The target is a bacterial SET domain-containing protein.

Target sequence: MTETSTNEFSFVLKPSTHGVGVFAVQAIKTGTYLRLFGDEKELRHRTRHLQKSEVPELFRDYCVDRGETMMCPEDFGCMPVGWYLNHSNVPNAIHRDYHWYAARDIAPGEEVTINYNTLEEPEEAKQAYQFFTSGNGE

Starting minibinder sequence: LEDYVEVDGVTFDVDLGEPFAKGGENRVPFILTYTDGKILVQVLALVDTSGDEPKVTYVSQAQAADDEDEDEAEEIAEEAAEELKEIVDEYLQ

Predicted structure:
Amino acid sequence: MTETSTNEFSFVLKPSTHGVGVFAVQAIKTGTYLRLFGDEKELRHRTRHLQKSEVPELFRDYCVDRGETMMCPEDFGCMPVGWYLNHSNVPNAIHRDYHWYAARDIAPGEEVTINYNTLEEPEEAKQAYQFFTSGNGE
Amino acid sequence: LEDYVEVDGVTFDVDLGEPFAKGGENRVPFILTYTDGKILVQVLALVDTSGDEPKVTYVSQAQAADDEDEDEAEEIAEEAAEELKEIVDEYLQ
Repeated sequence: MTETSTNEFSFVLKPSTHGVGVFAVQAIKTGTYLRLFGDEKELRHRTRHLQKSEVPELFRDYCVDRGETMMCPEDFGCMPVGWYLNHSNVPNAIHRDYHWYAARDIAPGEEVTINYNTLEEPEEAKQAYQFFTSGNGE
Repeated sequence: LEDYVEVDGVTFDVDLGEPFAKGGENRVPFILTYTDGKILVQVLALVDTSGDEPKVTYVSQAQAADDEDEDEAEEIAEEAAEELKEIVDEYLQ
């Protein structure tokens, strides 16, 4: 069942308790597709794998850990908002094969959060998630 | 710091976050936002003052509803980026 989709105006970046977060502009109904990573046809939507030493230091926390490499946005200077998503143990967004959907109704102004444990990172990376749960459901 | 700034008739909302630690670094986010329902522009600076010299990373996003508004969105993004640099420079003094 495909209901509505969000668009490029549905999310804004704002300061959050963990730096920068992704916030809903309008109410979003459960099951709605969340356009967090741009249009699939755009270059910005693509990812790349970089050696950890190649990732700019300020952006390492915004990439997905893959062991010796990191999965990164194609352009750190103009990243889709989804790269700023924060972790929650009780997230309001979930994915199926990295296509993201609202797990429940999301209110206007509510922060969108995901569970980093679903991102297939090494076990060492997962321990750090416990420090990022404040303000998002714990 | 003001809650908004105006540049050439365009009003940007200003968000300055609290310092936060991520990955052992102390970072302050600055965000300027403009939207009118056809255009959404955000420019972001991540300012790290934990080392001997400040490190600043700038990120921009500009979205337009139609191809016809893309040039305007890019112009607004350029103005926002220049204003953000001034705001950050003043903060770092």

All structures and outcomes described here are computed predictions about the binding interface, not measurements.

The first mutant swaps A to L at position 62, in strand 5 of the binder, and comes out ahead of the starting design in the prediction. Alanine has no consistent partner, whereas leucine reaches target V81. Binder P29 and L44 also gain contact with target G19 and V20, respectively. The longer side chain probably helps by covering hydrophobic surface that alanine cannot reach. This mutant becomes the running best.

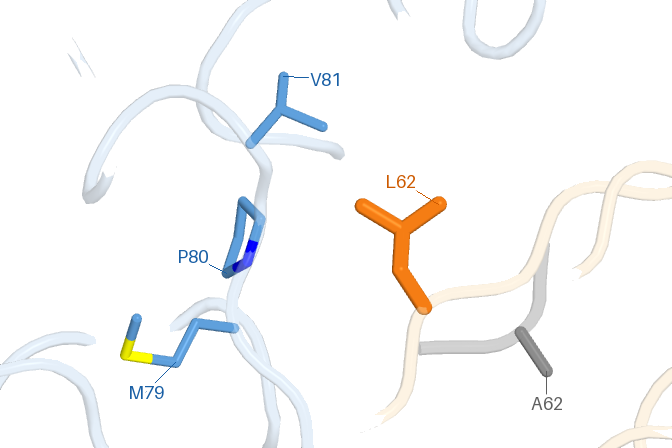
A to L at position 62 near target M79, P80 and V81 (blue), with the old side chain (gray) overlaid on the pose of the new one (orange). These views use one predicted model apiece and draw its polar contacts as dashes; the text goes by what most predictions agree on, which may be fewer bonds.

Swapping A to G at position 64, further along that strand, leaves predicted affinity about the same. Alanine rests against target E8 and F9, which glycine only grazes, so the methyl group seems to contribute little. The running best keeps alanine.

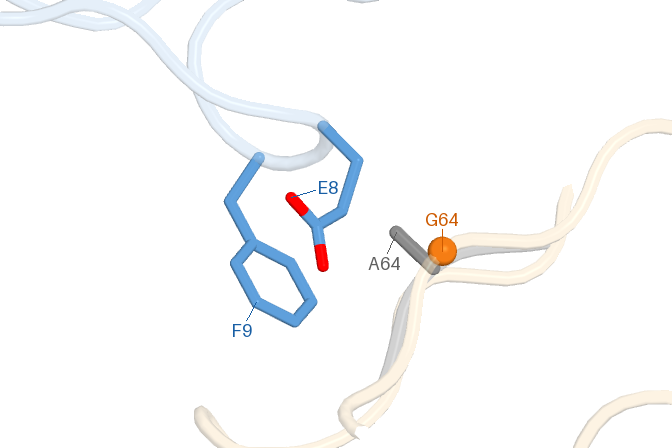
A to G at position 64, beside target E8 and F9.

With D to E at position 15, in strand 2, the binder is about as likely to bind, by the model. Both acids lie against target P15. The longer glutamate adds a salt bridge to target K14, and binder Y58 meets target Y62. Competition from water may limit the value of the new charge pair, and the swap is not kept.

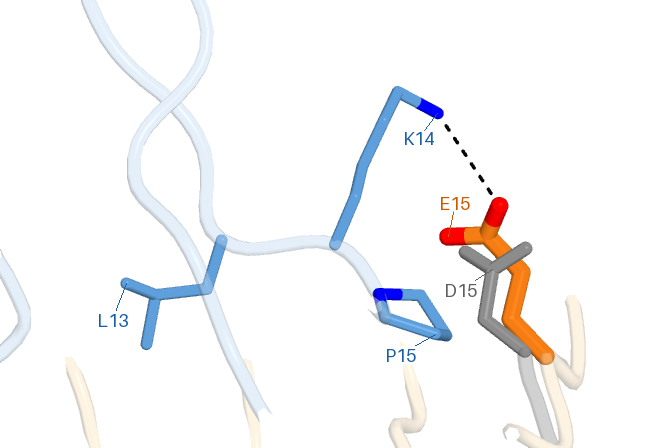
D to E at position 15, with target L13, K14 and P15.

Next door, L to V at position 16 comes out level in the prediction. Either side chain only brushes target P15, which may be why size matters little here. A salt bridge appears between binder D15 and target K14 without evident benefit, and leucine stays.

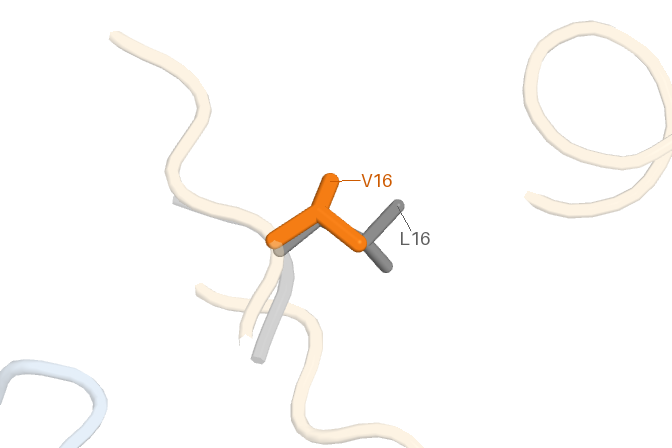
L to V at position 16, with no target residue near enough to show.

In a binder loop, K to M at position 22 makes no appreciable difference to predicted affinity. Lysine scarcely reaches target D61, while methionine settles against target L58, D61 and Y62, and binder L46 also meets Y62. The added contacts do not account for the flat result, and the running best is unchanged.

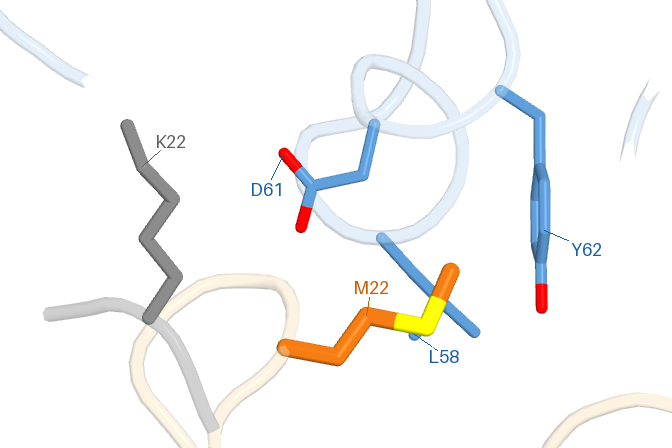
K to M at position 22 near target L58, D61 and Y62, with the old binder overlaid on the new pose.

The mutant carrying Q to L at position 61, in strand 5, ties with the running best in the prediction. Both residues hydrogen-bond to target G77 backbone to backbone, an interaction that needs no particular side chain. This plausibly explains the tolerance, and glutamine is retained.

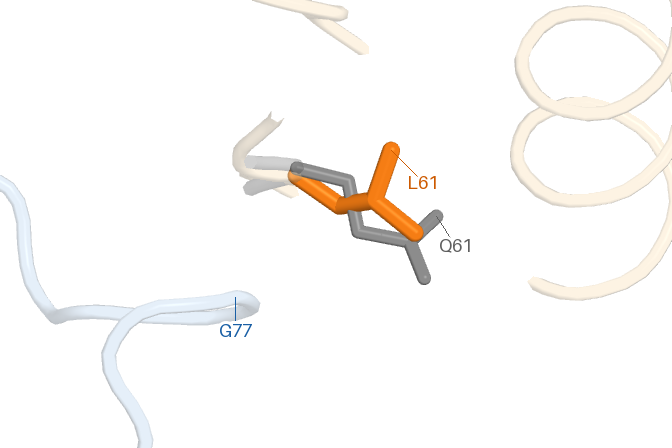
Q to L at position 61, next to target G77.

On swapping Q to E at position 42, in strand 4, predicted affinity falls. Glutamate preserves the contacts with target V12 and L13 and a hydrogen bond to the L13 backbone, and binder D15 gains a salt bridge to target K14, so the contacts alone do not explain the loss. One possibility is that a charged group costs more than a neutral amide to strip of water beside these nonpolar residues. The swap is discarded.

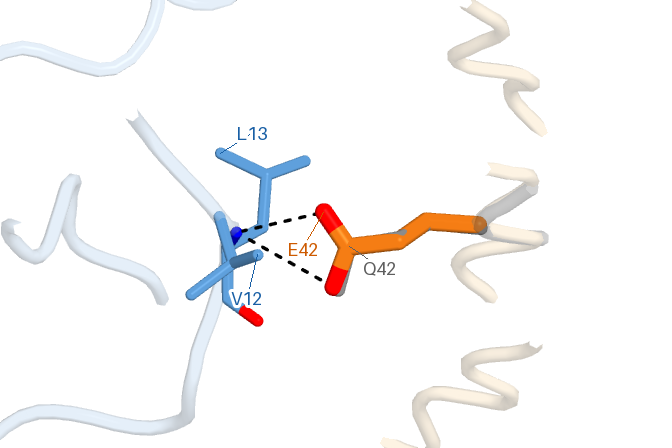
Q to E at position 42, with target V12 and L13.

On the same strand, L to K at position 40 leaves the binder roughly as likely to bind, by the model. Leucine lies against target F9 and V12. Lysine keeps F9 and hydrogen-bonds to the backbone of target E8 and F11, while binder A64 loses touch with E8. Polar gains appear to balance lost packing, and leucine remains.

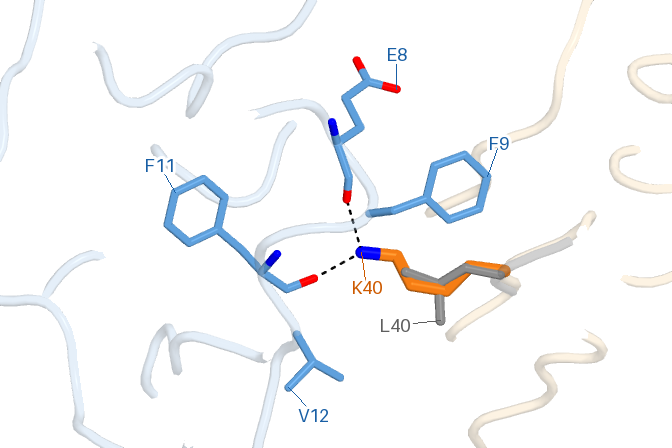
L to K at position 40, among target E8, F9, F11 and V12.

After Y to L at position 58, in strand 5, predicted affinity holds steady. The new leucine contacts target L58 and F59 as tyrosine does, but the hydrogen bond to the backbone of target F76 disappears. That bond seems dispensable while the hydrophobic contact persists. The swap is not carried forward.

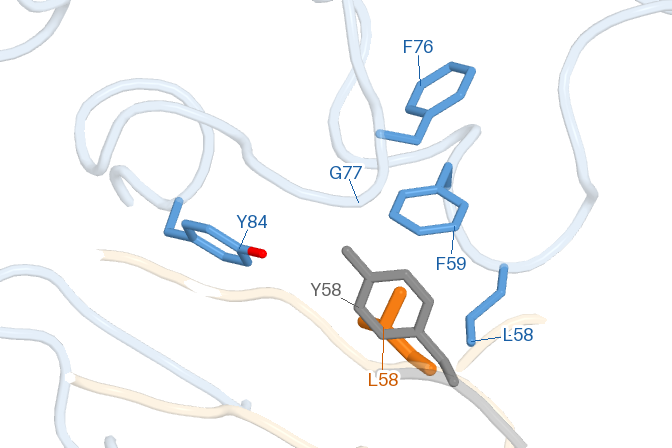
Y to L at binder position 58, with target L58, F59, F76, G77 and Y84.

Also in strand 5, Q to I at position 63 comes out behind in the prediction. Glutamine makes glancing contact with target R44, isoleucine has no lasting partner, and binder P29 parts from target G19. A polar side chain may suit the neighborhood of an arginine better, though such small contact changes are only a partial explanation. Glutamine stays.

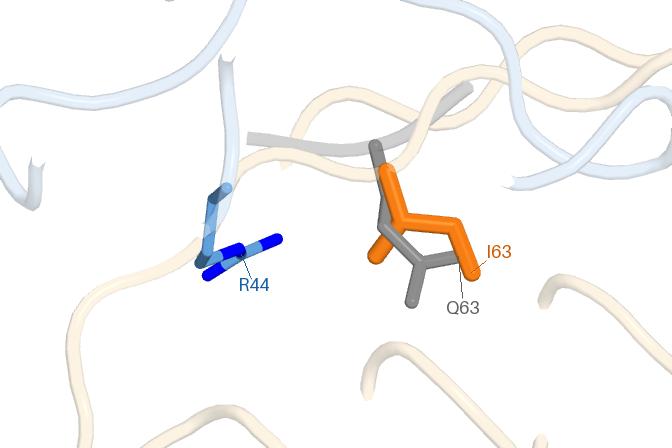
Q to I at position 63, near target R44.

The swap of L to R at position 44, in strand 4, makes the binder far less likely to bind, by the model. Leucine nestles against target V20 and Y84. The arginine mutant cannot be placed reliably on the target, so its contacts are unknown. A long, charged side chain is presumably hard to accommodate on this hydrophobic patch, and the swap is dropped.

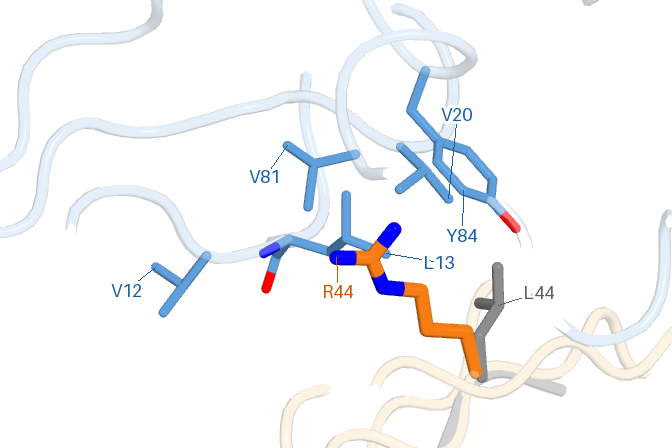
L to R at position 44, with the mutant overlaid on the earlier pose near target L13, V20, V81 and Y84.

With V to T at position 59, in strand 5, predicted affinity rises. Valine only skims target G77, whereas threonine touches target F59 and hydrogen-bonds to the backbone of target F76 and G77. Threonine is similar in shape but has a hydroxyl in place of a methyl, which probably suits these polar backbone groups.

The binder also shifts on the target, so the gain may not be wholly local. Its R27 forms a salt bridge with target D61, its L44 meets target L13, and its L46 meets target F59. Meanwhile binder F20 and P29 leave target G19, and binder Y58 leaves target F59. This mutant, which retains L62, becomes the running best.

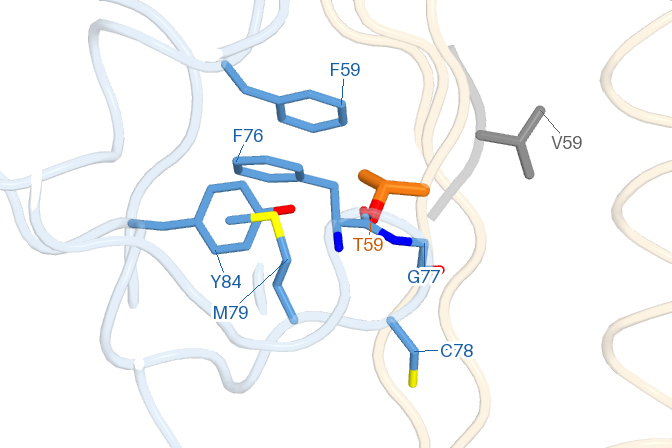
V to T at binder position 59, with target F59, F76, G77, C78, M79 and Y84.

Nearby, T to L at position 57 draws level with the new running best in the prediction. Threonine contacts target L58 and F59, but leucine reaches only L58. Binder K22 replaces R27 as the partner of target D61, binder F20 and P29 regain target G19, and binder L44 loses target L13 and V20. These exchanges may cancel out, and threonine is kept.

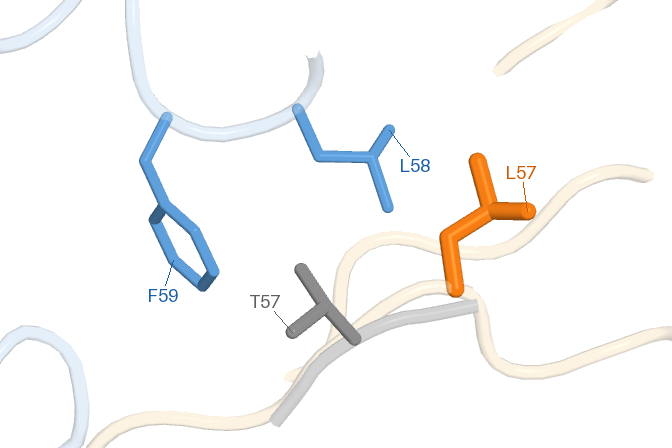
T to L at position 57, beside target L58 and F59.

Shortening Q to N at position 61 hardly moves predicted affinity. Glutamine now lies against target L13 and V81, while asparagine retains only L13, and binder L40 and Q42 lose target V12. As with the earlier leucine, the identity of this side chain seems to matter little. The running best stands.

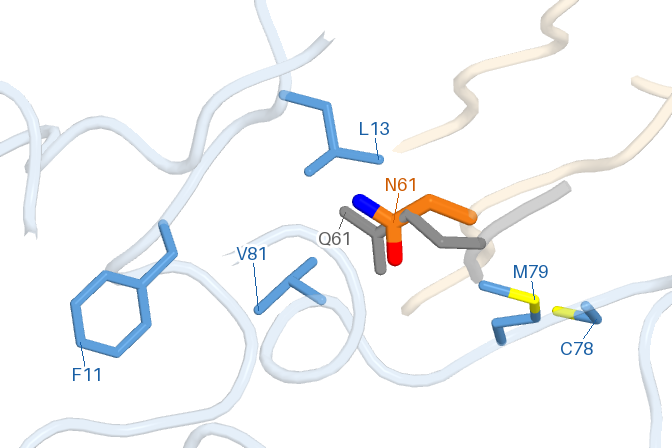
Q to N at position 61, near target F11, L13, C78, M79 and V81.

A mutant with D to E at position 13, in strand 2, is about as likely to bind as the running best, by the model. Aspartate has no regular contact, and glutamate just reaches target K14, probably too marginally to count. Binder F20 regains target G19 and binder K22 pairs with target D61, while binder L46 loses target F59. Aspartate remains.

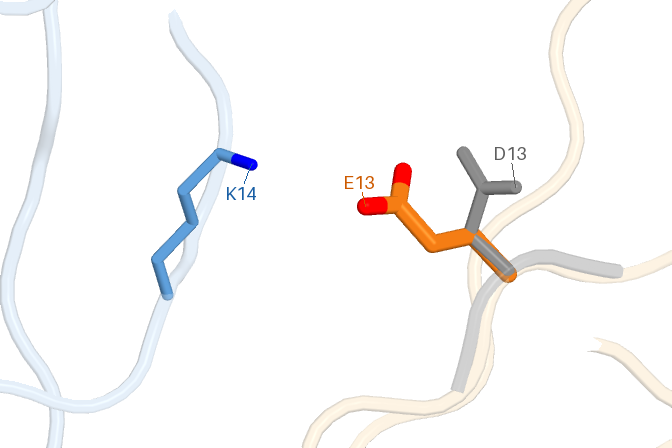
D to E at position 13, with target K14.

Swapping I to A at position 31, in strand 3, puts the mutant far behind in the prediction. Isoleucine spans target L13, K14 and P15, whereas alanine sustains no contact, and binder A65 also separates from target F9. The bulky branched side chain likely anchors the binder on this target strand in a way a methyl cannot. Isoleucine is retained.

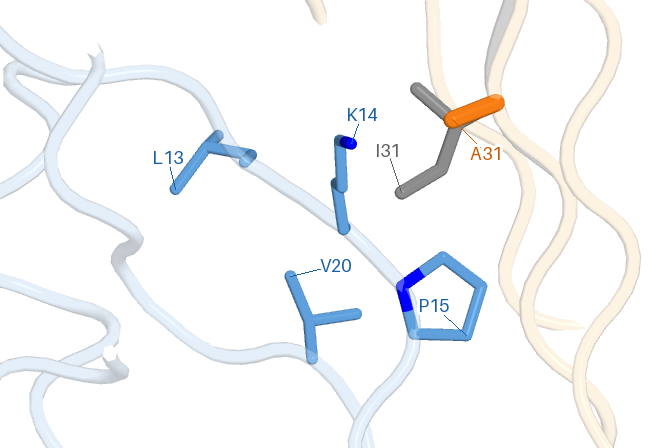
I to A at position 31, facing target L13, K14, P15 and V20.

For R to Q at position 27, also in strand 3, predicted affinity is essentially unchanged. The salt bridge to target D61 gives way to a hydrogen bond with target Y62, and binder L40 loses target V12. One polar interaction apparently substitutes for the other, and the swap is not adopted.

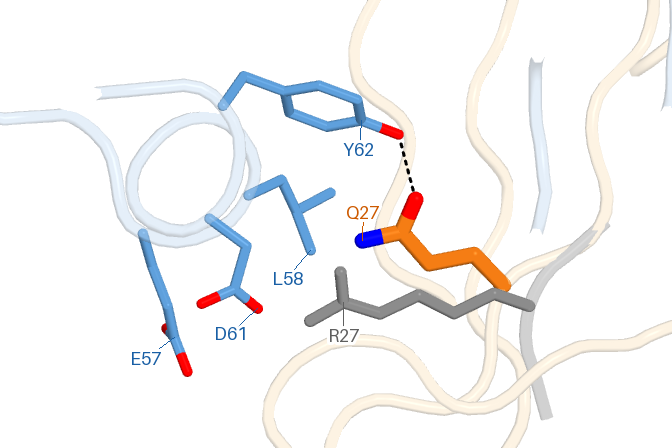
R to Q at position 27, with target E57, L58, D61 and Y62.

The best design overall combines A to L at position 62 with V to T at position 59. It comes out far ahead of the starting design in the prediction, and its interface is modelled with confidence.

Final sequence: LEDYVEVDGVTFDVDLGEPFAKGGENRVPFILTYTDGKILVQVLALVDTSGDEPKVTYTSQLQAADDEDEDEAEEIAEEAAEELKEIVDEYLQ

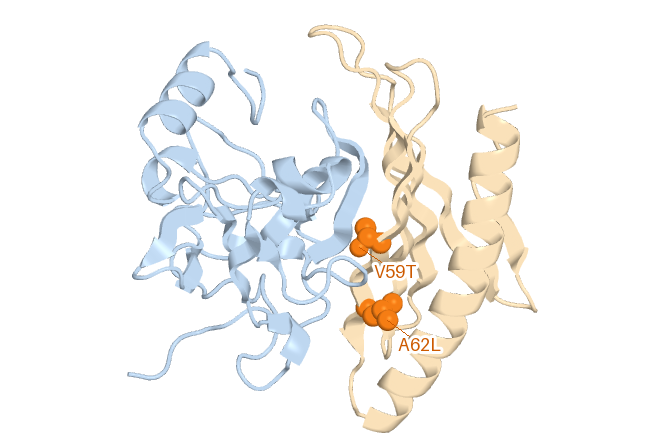
The whole final complex, with the target in pale blue, the binder in pale orange, and binder T59 and L62 as orange spheres.

Against this target, the predictions favor a binder whose strands present substantial nonpolar side chains: I31 against target L13, K14 and P15, L44 against target L13 and V20, and L62, which first meets target V81 and lies against target C78 in the final complex. Where the target offers its backbone, they favor neutral hydrogen-bonding residues, namely binder T59 at target F76 and G77, and binder Q42 at target L13. Binder S60 adds main-chain pairing with target G77 and M79, although no mutant tests it.

The swaps to avoid, by the model, are above all shrinking position 31 to alanine and placing arginine at 44, followed by glutamate at 42 and isoleucine at 63. Binder positions 13, 15, 16, 22, 27, 40, 57, 58, 61 and 64 tolerate the swaps tried, and an extra salt bridge or wider contact does not by itself raise predicted affinity. The predictions instead favor preserving the hydrophobic anchors and placing uncharged polar groups where they can reach the target's backbone.